Reshaping a nanobody against molybdopterin-guanine dinucleotide biosynthesis protein B

The starting design was a nanobody with this sequence: QVQLVESGGGLVQPGRSLRLSCAASGYTFGRRFSAWYRQAPGKQRELVASIAGINYIIYADSVKGRFTISRDNGKNTVYLQMNSLKPEDTAVYYCNVGWNGYWGQGTQVTVSS

Its target was molybdopterin-guanine dinucleotide biosynthesis protein B from the TACK group of archaea: MAWAGSYQVSFLKVIAVVGHKKSGKTRLTTMLIKSLRDMGFRVASAKHVHHANFSIDQSGKDSWKHGEAGANPNIIISPNEVTVIWRNRGINSMDELLNLVGEDIDFLVLEGFYRLIKQYKEAIKIVLVKDKEEVADIEGDAFATFEDIDRSEIIKLPEQYPQLLKIILQPSSSR

Modelled complex:
């Protein structure tokens, strides 16, 4: 059976949270997910982890043993969740990532993925900075910080979070 | 394929009302983003109103208090109720869905004495 891997999700908004390590990406990402869920949106998320030896599964568990025996994918099903683990498989395009998301999602919130989102102009790119000089280094649609930086071009979090949310939810200007 | 059909436009006198409808096929409004835009001759297309989520609604300042966006998910239709129409509201009105910008072909609204 041929798997139809074409991208079919055309109605979701992609929000990317990017920045250096310890800039607060996970903190902002979870704030966004909760806010959008509270507004009634269906929200998916993805996180890019750079660790070469990272695995969500744990050595010694039964599911880990399946993978070590060569199962790929291996699937874990509990009453409330399904986990699918593909090993030795990369995501190299936004289309590949979007194909994982499914059809009934309003927002996809990305933690990281700067390389993939650079060329994806439909995404809203929020850059978390740790100092004011980083504004010149990374292209983005909004700049924000959890640090004590007093610059008008940088949204201060958490105090000015509503301003950031307004940018994310603003409909496109005409033209 | 997404198709949007706007209706309800026409010629009306100032102070009157019109109700625009946008019916969709290949797209279910639900709680998804949808919007009304308008474009007058020689001007940029501008947002009139949008609705998303449970009830996240935005209006342009020029129409706030006079226009109301709404949706009927049973009919898979989005509406724009336009009250107290002014000559400045004359434009082609477009339905927009999806943050990626699917558009209908538009419906003309003309407000003139």
């Amino acid at each position: 059976m041929a798997w139809a891997g074409s991208y079919q999700v055309s109605f979701l908004k992609v929000i990317a949270v990017v920045g250096h390590k310890k800039s607060g990406k996970t903190r902002l990402t979870t704030m966004l997910i909760k806010s959008l869920r509270d507004m009634g949106f269906r929200v998916a998320s993805a996180k890019h982890v750079h660790h070469a030896n990272f695995s969500i599964d744990q050595s010694g568990k039964d599911s880990w043993k399946h993978g070590e025996a060569g199962a790929n994918p291996n699937i874990i099903i509990s009453p409330n969740e399904v986990t699918v683990i593909w090993r030795n498989r990369g995501i190299n395009s936004m289309d590949e990532l979007l194909n994982l998301v499914g059809e009934d999602i309003d927002f996809l919130v990305l933690e990281g993925f700067y390389r993939l989102i650079k060329q994806y102009k439909e995404a809203i790119k929020i850059v978390l900075v740790k100092d004011k000089e980083e504004v010149a280094d990374i292209e983005g649609d909004a700049f924000a910080t959890f640090e004590d930086i007093d610059r008008s071009e940088i949204i201060k979090l958490p105090e000015q979070y509503p301003q950031l949310l307004k940018i994310i939810l603003q409909p496109s200007s005409s033209r | 394929q997404v198709q949007l059909v706007e209706s309800g436009g026409g010629l009306v006198q100032p102070g009157r009302s019109l109700r625009l409808s946008c019916a969709a096929s290949g797209y279910t409004f639900g709680r998804r983003f949808s919007a009304w835009y308008r474009q007058a001759p020689g001007k940029q297309r501008e947002l009139v109103a949008s609705i998303a989520g449970i009830n996240y609604i935005i209006y342009a300042d020029s129409v706030k208090g006079r226009f109301t966006i709404s949706r009927d998910n049973g009919k898979n239709t989005v509406y724009l109720q336009m009250n107290s129409l002014k000559p400045e509201d004359t434009a082609v009105y477009y339905c927009n869905v999806g943050w990626n910008g699917y558009w209908g072909q538009g419906t003309q609204v003309t407000v003139s004495s």

All structures and binding effects described here are computed predictions, however plausible, and none was measured. Residues are numbered sequentially along each chain, not by an antibody scheme.

The binder's V2, Y27 and Y102 gathered around target F11, while its F33, L47 and I58 met target P171. In CDR1, R32 formed a salt bridge with target D104. CDR2 lay along target M39, G40 and F41, and W99 of CDR3 rested against target K13, F107 and L169.

The I54N+I57T change was predicted to hurt binding severely relative to the start. In CDR2, I54 had covered target M39 and G40 and shared a backbone hydrogen bond with M39, whereas I57 had no lasting contact. The candidate could not be placed reliably. Lost nonpolar contact at position 54 may explain this, although neither substitution was tested alone.

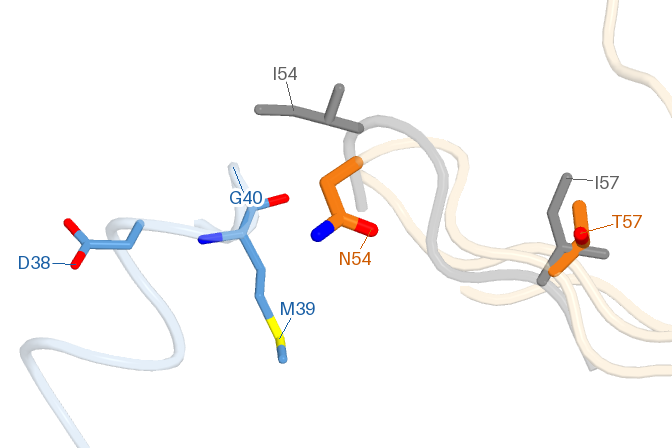
I54N+I57T laid onto the earlier pose, with old side chains gray, new ones orange, and target D38, M39 and G40 blue. These views use one predicted model apiece and draw its polar contacts as dashes; the text goes by what most predictions agree on, which may be fewer bonds.

Owing to R32I, the modelled complex weakened relative to the start and had no dependable pose. The arginine had paired with target D104 and hydrogen-bonded to the backbone of target E103. Isoleucine can do neither, which apparently outweighed any relief of repulsion from nearby target R42.

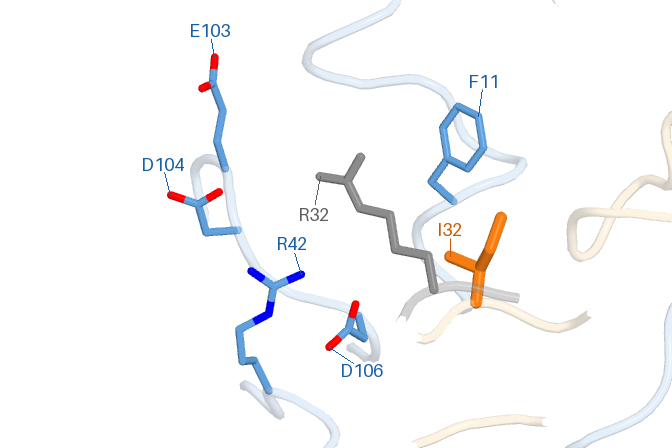
R32I beside target R42, E103 and D104.

When G53I+W99A+N100T was introduced into the starting design, predicted binding was greatly weakened. Binder G53 had only grazed target M39 and F41, and N100 had no steady partner, but W99 had spanned target K13, F107 and L169. Removing that broad ring was a plausible cause, though simultaneous changes and an uncertain pose left the blame unassigned.

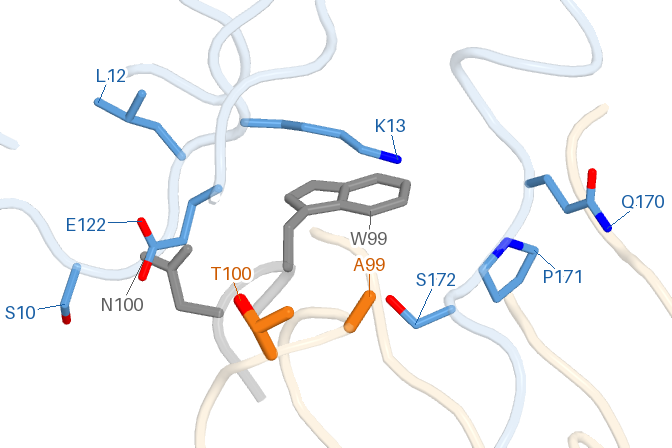
W99A+N100T laid onto the earlier pose, near target S10, K13 and P171.

Compared with the start, R32K+F33I+G53N came out far worse in the prediction, with no trustworthy placement. Lysine kept the charge that had faced target D104 but changed its geometry, isoleucine removed the ring from target P171, and asparagine added bulk near target M39 and F41. Any of these could have spoiled the fit.

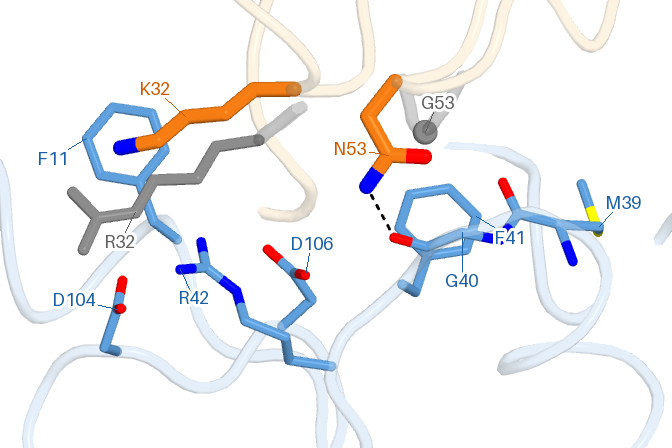
R32K+G53N with target M39, F41 and D104.

The next candidate modelled was A52M+I54R, and it appeared to enhance binding. Binder A52 had touched only target F41, while the longer methionine also reached target L169, plausibly filling out a hydrophobic patch. R54 preserved the contacts with target M39 and G40 and added a hydrogen bond to the backbone of target D38. Elsewhere, framework R45 and L47 gained backbone hydrogen bonds with target R175 and S173, respectively, while binder R32 lost its bond to target E103. Both substitutions were carried forward.

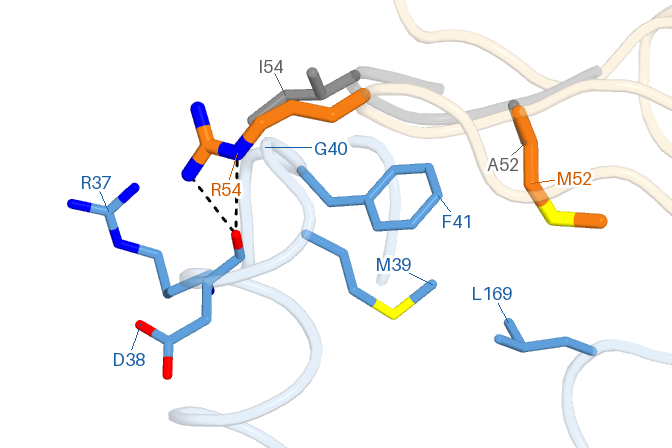
A52M+I54R with target D38, M39, F41 and L169.

G26L+I58R gave a much worse predicted binder than the best design so far, with no reliable pose. Binder G26 had lacked a steady contact, but I58 had leaned on target Q170 and P171. A charged group probably suited the proline's nonpolar ring poorly, although G26L may also have contributed.

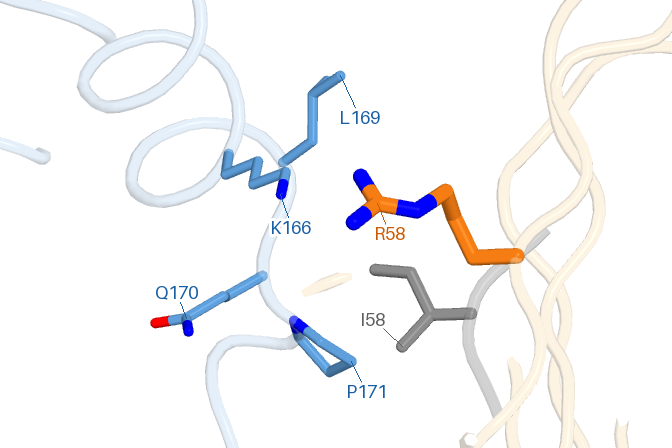
I58R near target K166, Q170 and P171.

The G26R+Y56K change hurt computed binding badly and left the placement uncertain. The ring of binder Y56 had lain against target M39 and L169, and lysine offered these hydrophobic residues a flexible, charged replacement. Losing the binder's glycine at 26 might also have strained CDR1.

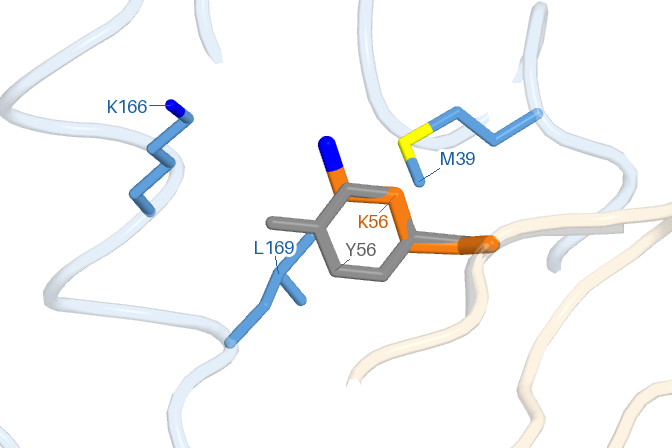
Y56K laid onto the earlier pose, beside target M39, K166 and L169.

Owing to S50D alone, the predicted complex weakened sharply and lost its well-defined pose. The binder's small serine had merely brushed target P171. Aspartate may have put a charge where it was shielded from water and had no partner, a penalty that even a position with little contact can incur.

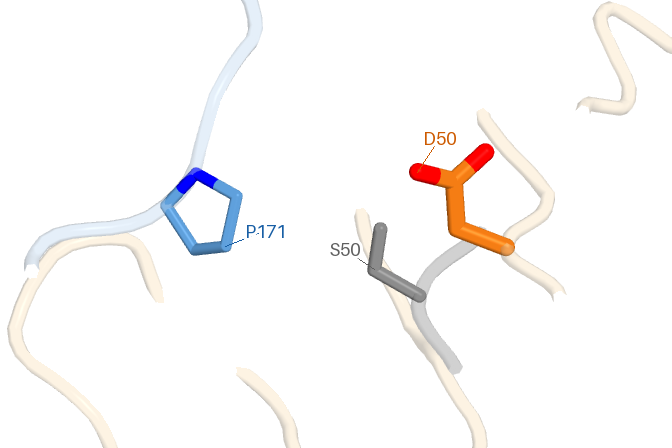
S50D beside target P171.

When Y27V was introduced into the best design so far, predicted binding improved. Valine still touched target F11, and binder R32 and V97 now met that ring as V2 left it. Binder Y37 took over from R45 in packing against target R175, and binder Y102 lost contact with target S10. The smaller side chain may have let the loops settle better around F11, and it was kept.

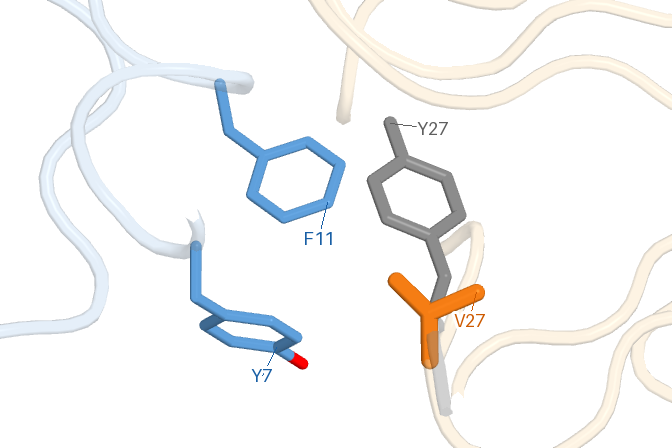
Y27V with target Y7 and F11.

Against this updated design, R31T+F33L+N100R was computed to be better. Binder position 31 exchanged contact with target G40 for a hydrogen bond to target D106, and leucine maintained the packing on target P171. R100 retained a backbone hydrogen bond with target S10 while adding contact with target V9 and a salt bridge to target E122. All three substitutions were carried forward, with none individually credited.

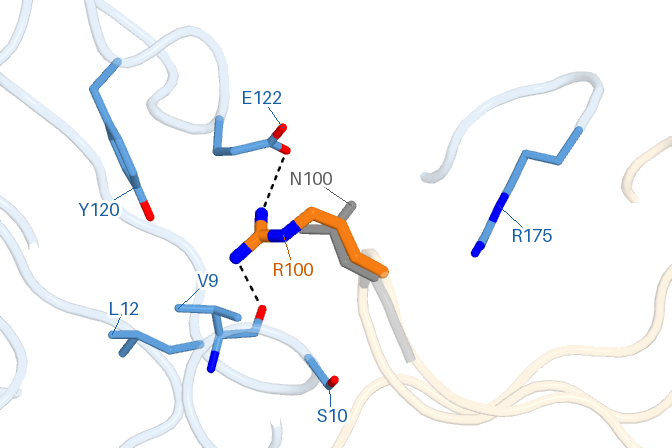
N100R with target V9, S10 and E122.

Modelling R32L+L33T suggested greatly impaired binding, without a credible pose. Leucine at 32 could not keep the salt bridge to target D104, echoing R32I. Threonine at 33 offered target P171 less nonpolar surface, which may have compounded the loss.

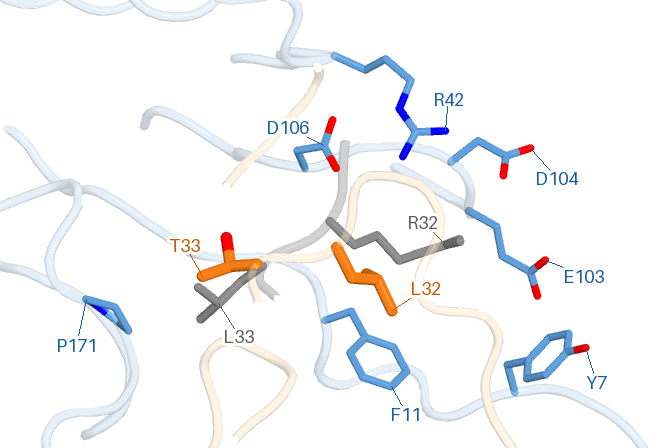
R32L+L33T with target F11, D104 and P171.

G98V made a far worse binder in the prediction. This CDR3 glycine had sat lightly against target S10, F11 and R175. Valine packed against F11, but binder V2, L47 and I58 lost their packing with target Y7, S173 and Q170, respectively. The added bulk seemingly bought a local contact by displacing the wider interface.

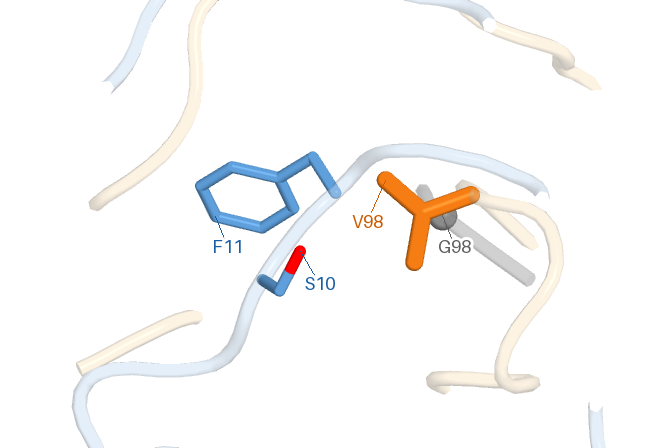
G98V beside target S10 and F11.

The R100S change was about neutral for predicted binding. Serine only skimmed target V9 and S10, giving up the backbone hydrogen bond with S10 and the salt bridge to target E122. That bridge therefore seemed to contribute little, perhaps because water competed for both charges. The best design so far retained R100.

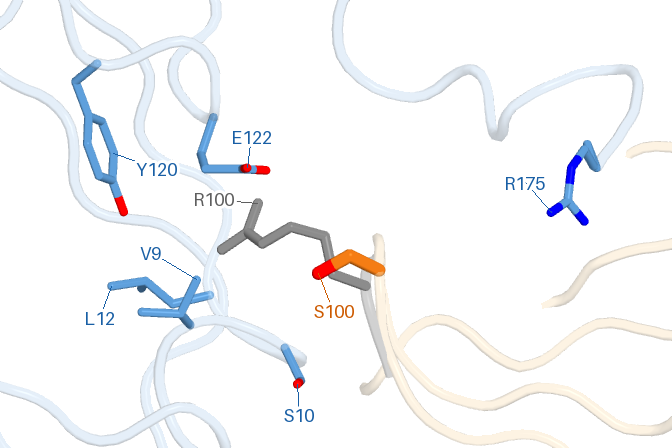
R100S with target V9, S10 and E122.

Owing to G26R+V27D+G101W, the modelled complex weakened. R26 found no steady partner, D27 gave up target F11, and W101 reached target S172. Binder V2 and R100 gained packing on target F11 and S10, but binder L47, Y102 and W103 lost theirs on target S173, F11 and R175. Replacing a nonpolar neighbour of F11 with an acid was one likely cost.

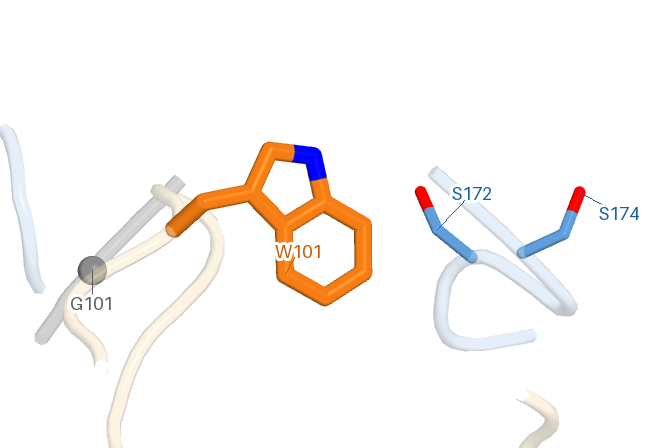
G101W near target S172 and S174, with the old binder laid onto the new pose.

When M52R was introduced into the best design so far, expected binding fell steeply and no clear pose emerged. The methionine had bridged target F41 and L169. Arginine is also long, so its bulky, charged tip was the probable mismatch with this hydrophobic patch.

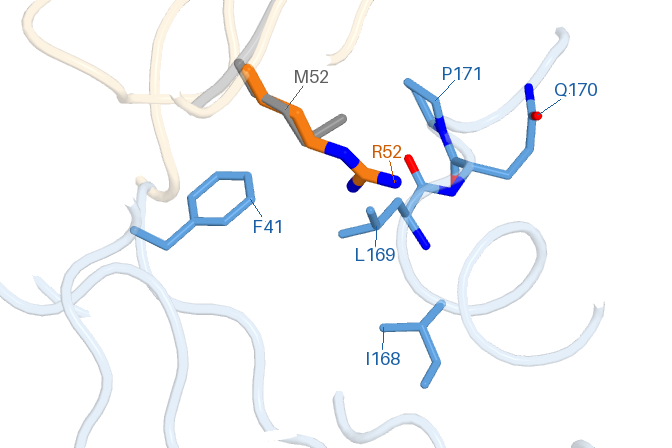
M52R laid onto the earlier pose, near target F41 and L169.

Set against the best design so far, N96S+G98A was predicted to be worse. Serine lost the hydrogen bond that N96 had made to target R175. Alanine packed against target S10 and F11, but binder R100 lost its backbone bond with S10 and binder V2 left target Y7. As with G98V, crowding was plausible, though its effect could not be separated from that of N96S.

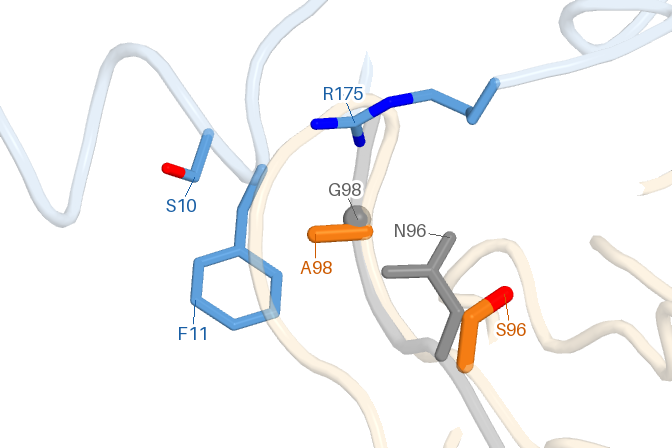
N96S+G98A with target S10, F11 and R175.

Modelled together, S50Q+Y56F+G101D appeared to impair binding severely. Glutamine enlarged a small residue beside target P171, phenylalanine removed the hydroxyl from the ring facing target M39 and L169, and aspartate replaced a glycine near target S10 and R175. With no reliable pose, the contacts could not show which mattered.

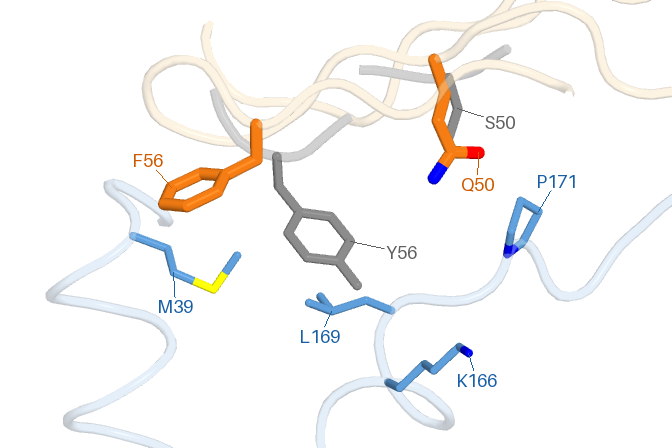
S50Q+Y56F with target M39, L169 and P171.

The best design overall carried Y27V+R31T+F33L+A52M+I54R+N100R and was predicted to bind far better than the start, through a confidently modelled interface. Its sequence was: QVQLVESGGGLVQPGRSLRLSCAASGVTFGTRLSAWYRQAPGKQRELVASIMGRNYIIYADSVKGRFTISRDNGKNTVYLQMNSLKPEDTAVYYCNVGWRGYWGQGTQVTVSS

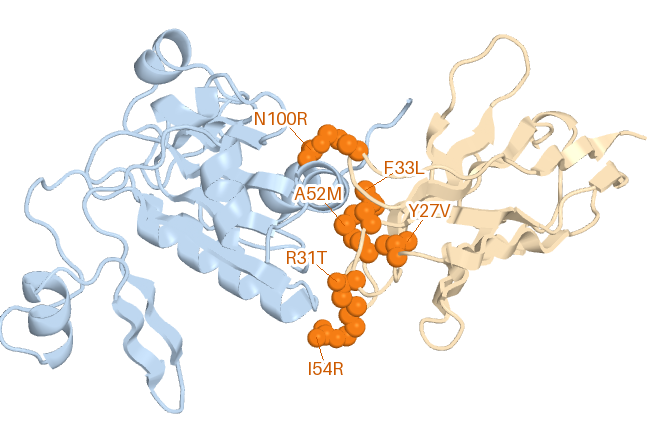
The final complex, with the target pale blue, the binder pale orange and the side chains that differ from the start as orange spheres.

Taken together, the predictions favored nonpolar side chains fitted to the target's hydrophobic patches: valine at binder position 27 against target F11, methionine at 52 against target F41 and L169, and L33 and I58 against target P171. The best design also kept the rings of Y56 and W99 around target L169, while its framework held the target's tail from P171 to R175. Support for positions 33, 56, 58 and 99 came only from combined substitutions.

Among polar contacts, the predictions favored arginine at binder position 32, facing target D104. Arginine at 54, reaching the backbone of target D38, and threonine at 31, bonded to target D106, belonged to improved combinations, whereas position 100 accepted arginine or serine about equally. The changes to avoid were a nonpolar residue at 32, an acid at 50, a positive charge at 52, and added bulk in place of the glycine at 98.